User: The target is thioredoxin from Saganbacteria: MGEKPETTESQPLAEYLNQGLPAIVKLGADWCPPCRQMKPILKELAKELKGKVIVLDLDIEKHRDLAEQYGISSIPTTLFYNSKGKLKKKVVGFIGKDQILNILKTP

The starting nanobody, numbered sequentially, is: QVQLVESGGGLVQAGGSLRLSCAASGSTDNIEMMGWYRQAPGKQRELVAAIFSDGSIYYADSVKGRFTLSRDNAKNTVYLQMNSLKPEDTAVYYCNVGVLWRYWGQGTQVTVSS

Predicted complex (target, then binder):
């Protein structure tokens, strides 16, 4: 079974953020070329970080409230939450696997 | 804050061409995407084309092959070249620097007569 990023179809974002794990939340769209370039990276991370970091790949059209909450007006945008469910960092634009891992290592 | 100035709209006969311009000024450092939306009377606003900072471009299927989006990075300006225009392209065209199509500009009218 291949691991893949989570979505909010089975449970809301708040439930993911309440699990005591850091989380990566990417907001994007299927039509968005740099968002599509991130999909294989997030798939690798979801597999490699299973049980350690929650990885979500969300459609920004389905999460307008989240976009408004953090002032997100461009995609892709990646939100990094700490293990207590607090936003640690917001990154606009494409980011690669190494940059994501470096952000995860900082407190 | 980003200020957007749209221009280039007008009245044109079917089969004709128009070129829209959108100049961005102000705090332009974190503009990842620039693009065009349009809204015809009685219809929802739709994304027409978008160019990203990595140079990739999205086109809606309804305009692919007829419209060309380009960007002049030195001027923070995007251009939408609209060829082979159809009456169905009649709309107010809005420049936007984000994906939440509720963007902030006055728009430019494009009217394509048969």
């Amino acid at each position: 079974m291949g691991e893949k990023p989570e979505t909010t179809e089975s449970q809301p974002l708040a439930e993911y953020l309440n699990q005591g794990l850091p989380a990566i939340v990417k907001l994007g769209a299927d039509w968005c070329p740099p968002c599509r370039q991130m999909k294989p990276i997030l798939k690798e991370l979801a597999k490699e970080l299973k049980g350690k970091v929650i990885v979500l790949d969300l459609d920004i059209e389905k999460h307008r409230d989240l976009a408004e909450q953090y002032g997100i007006s461009s995609i892709p945008t990646t939100l990094f939450y700490n293990s207590k469910g607090k936003l640690k960092k917001k990154v606009v634009g494409f980011i690669g696997k190494d940059q994501i891992l470096n952000i995860l290592k900082t407190p | 804050q980003v200020q957007l100035v749209e221009s280039g709209g007008g009245l044109v006969q079917a089969g004709g061409s128009l070129r829209l311009s959108c100049a961005a000024s102000g705090s332009t450092d974190n503009i990842e995407m620039m693009g065009w939306y349009r809204q015809a009377p009685g219809k929802q606003r739709e994304l027409v084309a978008a160019i990203f900072s990595d140079g990739s471009i999205y086109y809606a299927d309804s305009v692919k092959g007829r419209f060309t989006l380009s960007r002049d990075n030195a001027k923070n300006t995007v251009y939408l070249q609209m060829n082979s225009l159809k009456p169905e392209d009649t709309a107010v065209y809005y420049c936007n620097v984000g994906v939440l199509w509720r963007y902030w500009g006055q728009g430019t009218q494009v009217t394509v007569s048969s």

Expert: All structures, and all judgments of whether binding rises, falls or holds, are computed rather than measured.

User: What does F52P/G98S do to the starting design?

Expert: The binder's F52, in CDR2, lies against target W31, C32, P33 and P34, while G98 in CDR3 grazes target S73. Predicted affinity decreases sharply. No reliable binding arrangement emerges, and this design cannot separate the two substitutions.

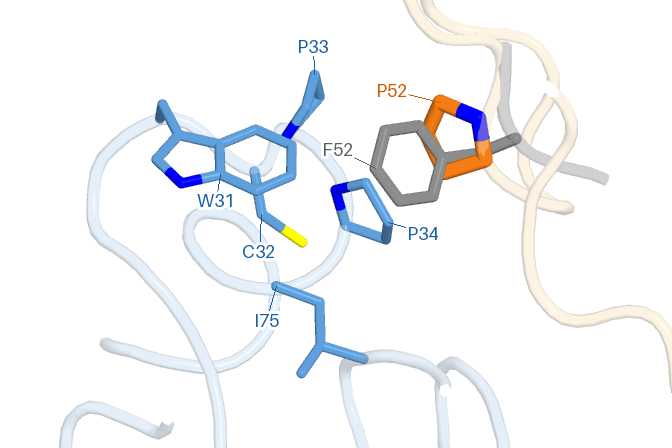
F52P is overlaid on the parent's pose near W31, C32, P33 and P34, with the old side chain gray, the new one orange and target residues blue. The close-ups each come from a single predicted structure, whose polar contacts are dashed; the description keeps to bonds found in a majority of the models.

User: And F52V alone?

Expert: This replaces the same ring over target W31 to P34, and is computed to be highly unfavorable. The binder cannot be placed with confidence. Valine is hydrophobic too, but probably too short to cover that tryptophan and the two prolines.

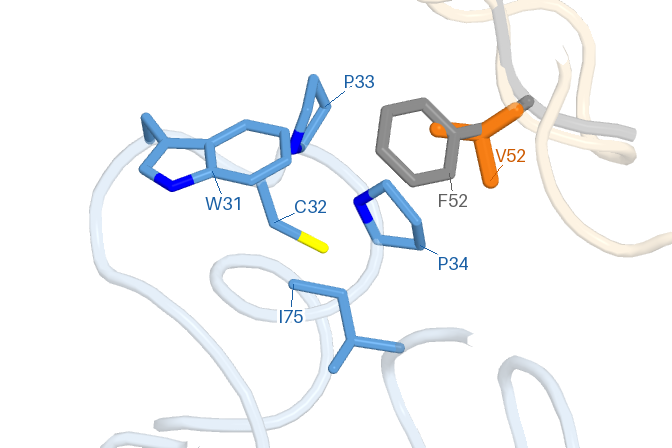
F52V is overlaid on the parent's pose beside target W31 to P34.

User: What about I57E/V99M?

Expert: I57 in CDR2 only brushes target P33. V99 in CDR3 contacts target W31, I60, S74 and I75, with a backbone-to-backbone hydrogen bond to S73. The modelled interaction gets stronger, making this the new parent. E57 remains peripheral, while M99 keeps the hydrogen bond and trades S74 for E61. Flexible methionine may fit this largely hydrophobic spot better, though either substitution could be responsible.

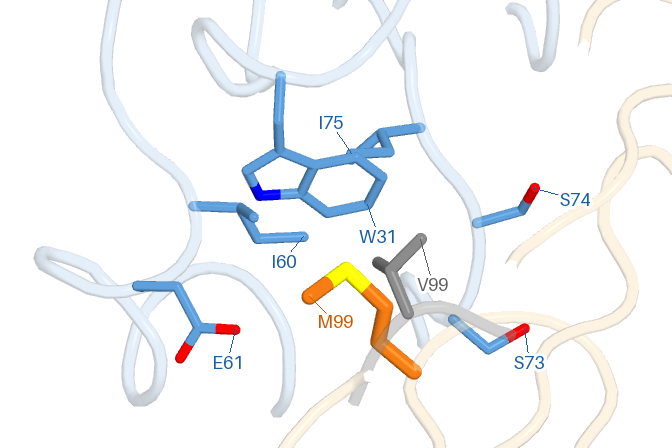
V99M is shown among target W31, I60, E61, S73, S74 and I75.

User: What happens with M99W?

Expert: The parent's M99 sits against target W31, I60, E61 and I75 and bonds to the S73 backbone. With tryptophan, the design is predicted to bind far more weakly. Its placement is uncertain, perhaps because a rigid double ring is too bulky for a site that accepts valine and methionine.

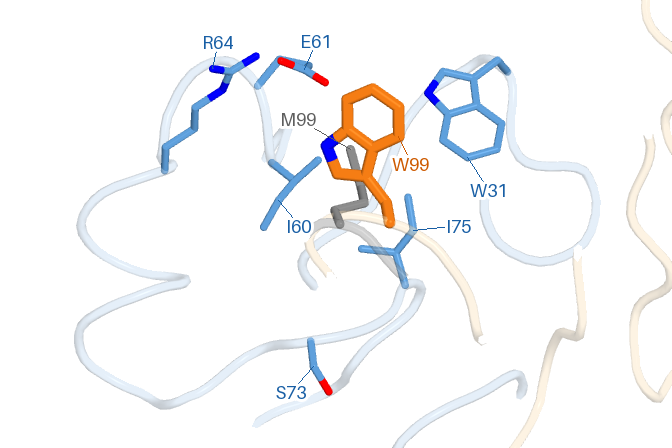
M99W is shown with target W31, I60, E61, R64, S73 and I75.

User: How does F52L/Y58N fare?

Expert: Both are CDR2 aromatics touching target W31, with F52 also covering C32 to P34. This design ranks far lower than the parent and yields no dependable complex. Removing two rings plausibly strips the packing around W31, though their shares are unknown.

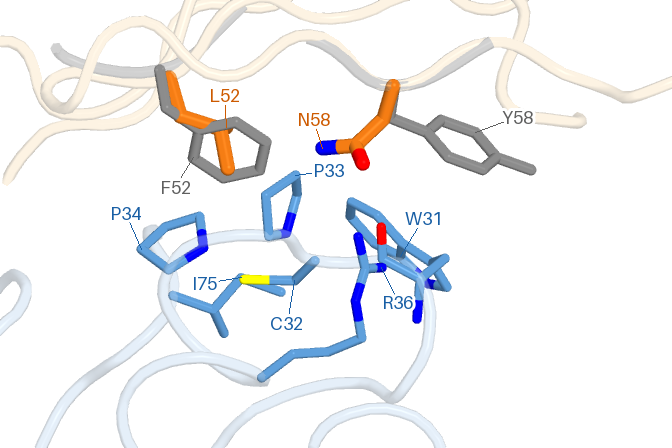
F52L/Y58N is overlaid on the parent's pose near target W31 to P34 and R36.

User: What does G98S do by itself?

Expert: In the parent, G98 makes only glancing contact with target S73 and S74. Predicted affinity decreases steeply, and the binding arrangement is unresolved. Such faint contacts don't explain the loss, although serine might alter the shape of CDR3.

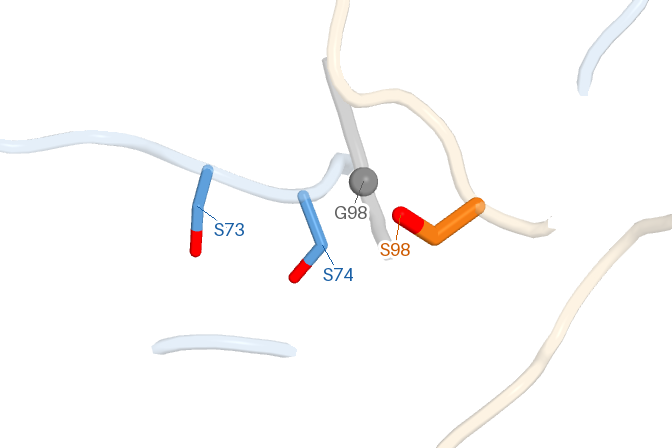
G98S is shown beside target S73 and S74.

User: And W101I?

Expert: W101 in CDR3 rests on target I60, R64 and A67. The modelled interaction gets much weaker, with no trustworthy placement. A broad ring can lie along an arginine side chain and reach its hydrophobic neighbors, which the smaller isoleucine probably cannot manage.

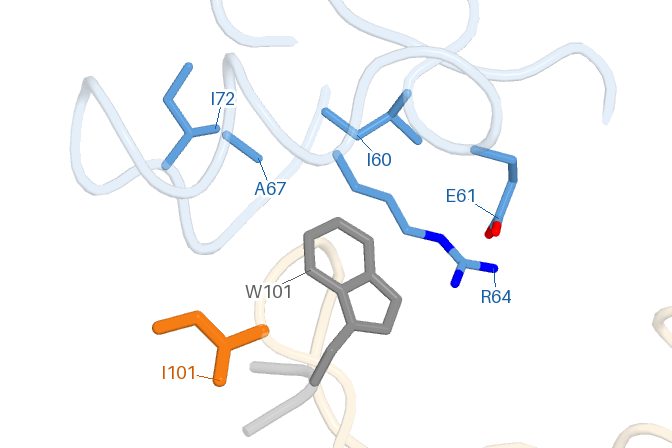
W101I is shown with target I60, E61, R64, A67 and I72.

User: What comes of E32S/R102T?

Expert: The binder's E32, in CDR1, lies against target V92 and G93, and R102 in CDR3 skims target E68. The pair is computed to be strongly unfavorable. S32 hydrogen-bonds to target S74, but T102 has no lasting contact, binder S56 loses target P33, and M99 loses target E61. Those losses may outweigh the new bonding, but neither substitution can be singled out.

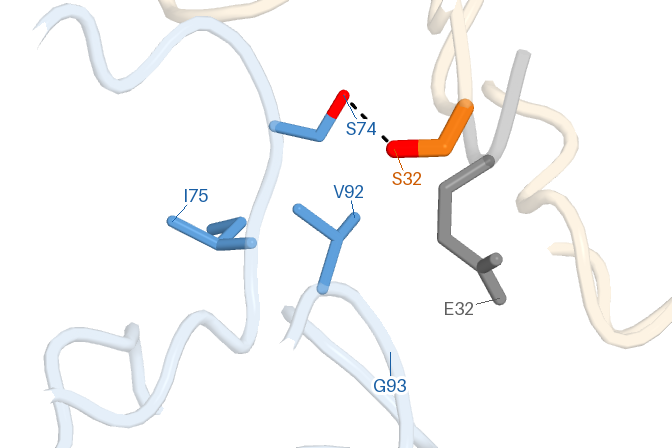
E32S is shown near target S74, I75, V92 and G93.

User: What about E32N?

Expert: Here the glutamate against target V92 and G93 becomes a shorter, neutral amide. The design is predicted to bind more tightly and becomes the parent. N32 still touches V92 and adds hydrogen bonds to target S74 and the I75 backbone. Asparagine seems to have the right reach and polar groups to pair with this loop.

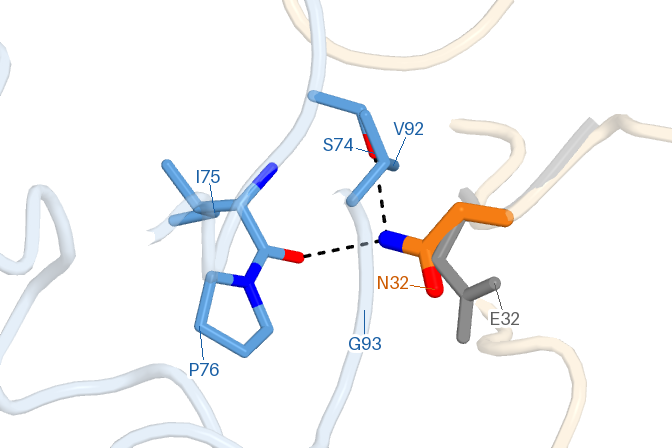
E32N is shown with target S74, I75, P76, V92 and G93.

User: How does G98Q turn out?

Expert: G98 still just brushes target S73 and S74. With glutamine the design ranks much lower and has no well-defined binding arrangement. As with serine, the contacts offer no clear explanation.

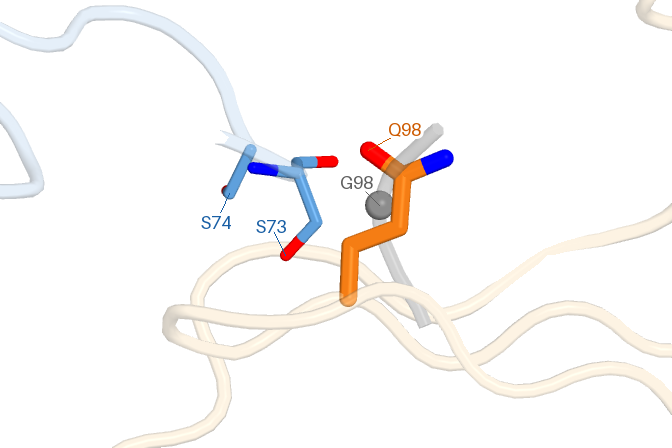
G98Q is overlaid on the parent's pose beside target S73 and S74.

User: And N32Q/S56K?

Expert: N32 bonds to target S74 and I75 and touches V92, while S56 in CDR2 sits against target P33. Predicted affinity decreases greatly, and the complex is uncertain. Glutamine's extra carbon could misplace the amide, or lysine could crowd P33.

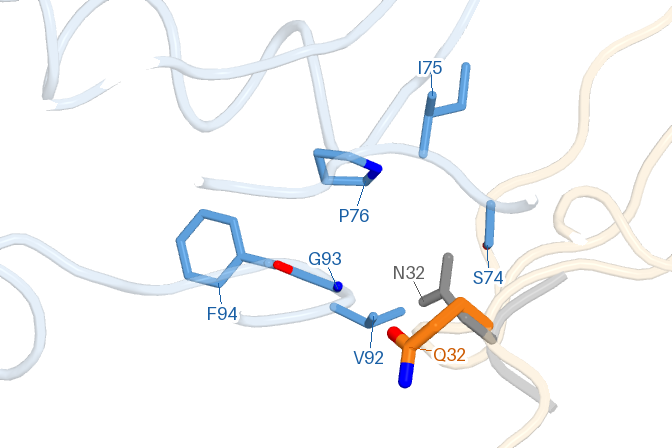
N32Q is overlaid on the parent's pose near target S74, I75, P76 and V92.

User: What does E57P/Y58F do?

Expert: E57 grazes target P33, and Y58 leans on target W31. The modelled interaction gets far weaker. Both contacts persist, so they don't account for the result. Proline may distort the binder's backbone, or the tyrosine hydroxyl may matter.

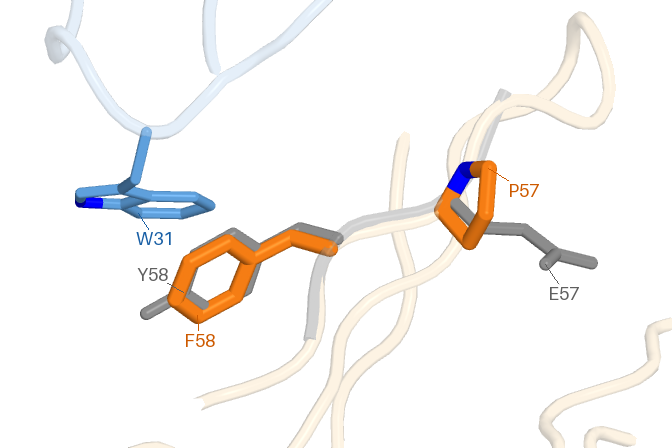
E57P/Y58F is shown with target W31.

User: What about F52V/W101V?

Expert: F52 covers target W31 to P34, and W101 covers target I60, R64 and A67. This design is predicted to bind much more weakly, and no convincing complex forms. That fits the earlier losses from shrinking either aromatic alone.

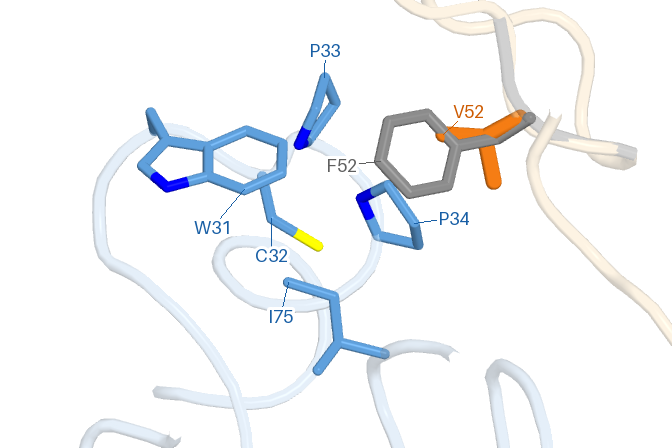
F52V is overlaid on the parent's pose next to target W31 to P34.

User: How does D54G/Y58W compare?

Expert: D54 in CDR2 lightly touches target P34 and Q37, while Y58 contacts target W31. Predicted affinity is essentially unchanged, so the parent stays. G54 has no persistent contact, and W58 reaches target P33 as well as W31, but M99 loses W31. The gains and losses may cancel.

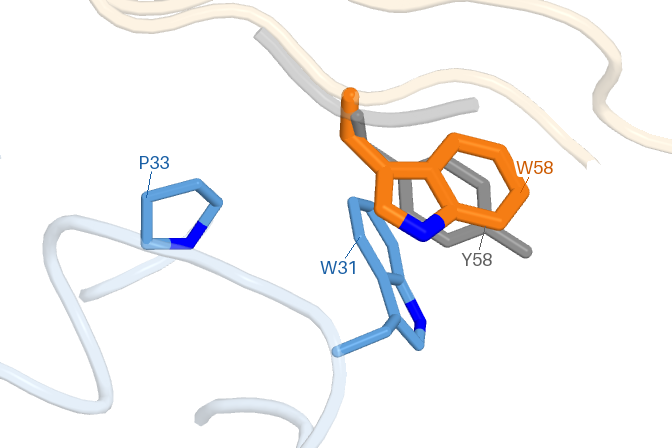
Y58W is shown against target W31 and P33.

User: And N32E/W101F?

Expert: N32 bonds to target S74 and I75 and touches V92, and W101 spans target I60, R64 and A67. The combination is computed to be very unfavorable. E32 touches only G93, and F101 only R64. Undoing E32N probably costs something, and the smaller ring may add to that.

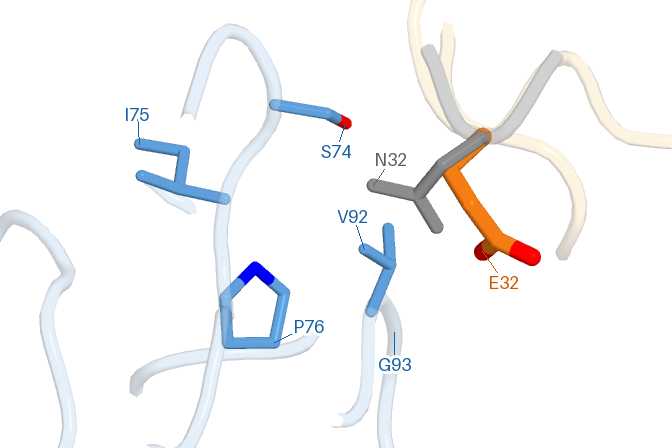
N32E is shown near target S74, I75, P76, V92 and G93.

User: What happens with G98D/L100F?

Expert: G98 skims target S73 and S74, and L100 in CDR3 rests on S73. Predicted affinity increases, and this design becomes the parent. D98 now lies against S73, while F100 covers target I60, R64 and A67, the patch W101 occupied. M99 gains target S74 and loses E61. CDR3 seems to resettle with a different ring on that patch, but neither substitution is tested alone. Evidently position 98 need not always be glycine.

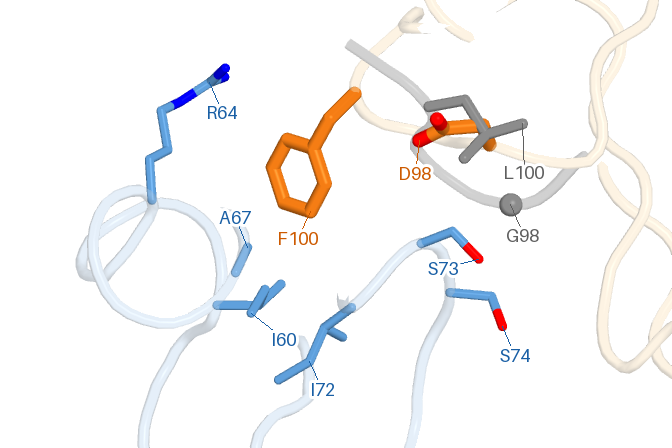
G98D/L100F is shown with target I60, R64, A67, I72, S73 and S74.

User: Which design is best overall?

Expert: That last one, carrying E32N/I57E/G98D/V99M/L100F. It ranks far higher than the start, with a confidently predicted interface: QVQLVESGGGLVQAGGSLRLSCAASGSTDNINMMGWYRQAPGKQRELVAAIFSDGSEYYADSVKGRFTLSRDNAKNTVYLQMNSLKPEDTAVYYCNVDMFWRYWGQGTQVTVSS

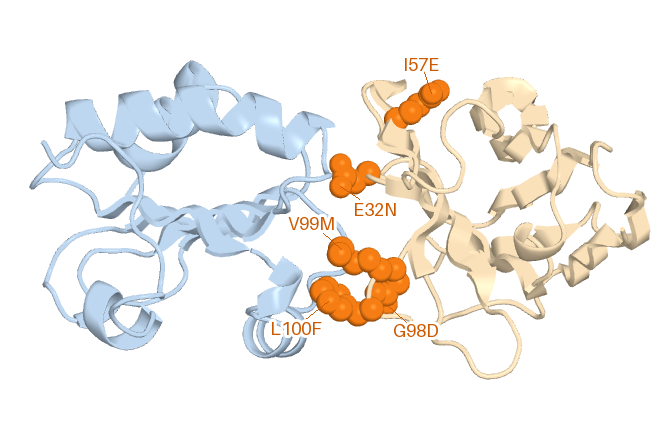
The final complex shows the target in pale blue, the binder in pale orange and the substituted side chains as orange spheres.

User: What does this target want from a binder?

Expert: The predictions favor aromatic cover for target W31 to P34, supplied by binder F52 and Y58, with L47 and S56 alongside. They also favor a CDR3 ring on target I60, R64 and A67, supplied first by W101 and finally by F100.

Along target I72 to I75, they favor hydrogen bonds: from asparagine at binder 32 to S74 and the I75 backbone, from the backbone at binder 99 to S73, and from R102 to the I72 backbone. Position 99 suits a medium-sized hydrophobic side chain such as methionine.

They disfavor valine at binder 52, isoleucine at 101, tryptophan at 99, and serine or glutamine at 98, where aspartate is supported only together with F100.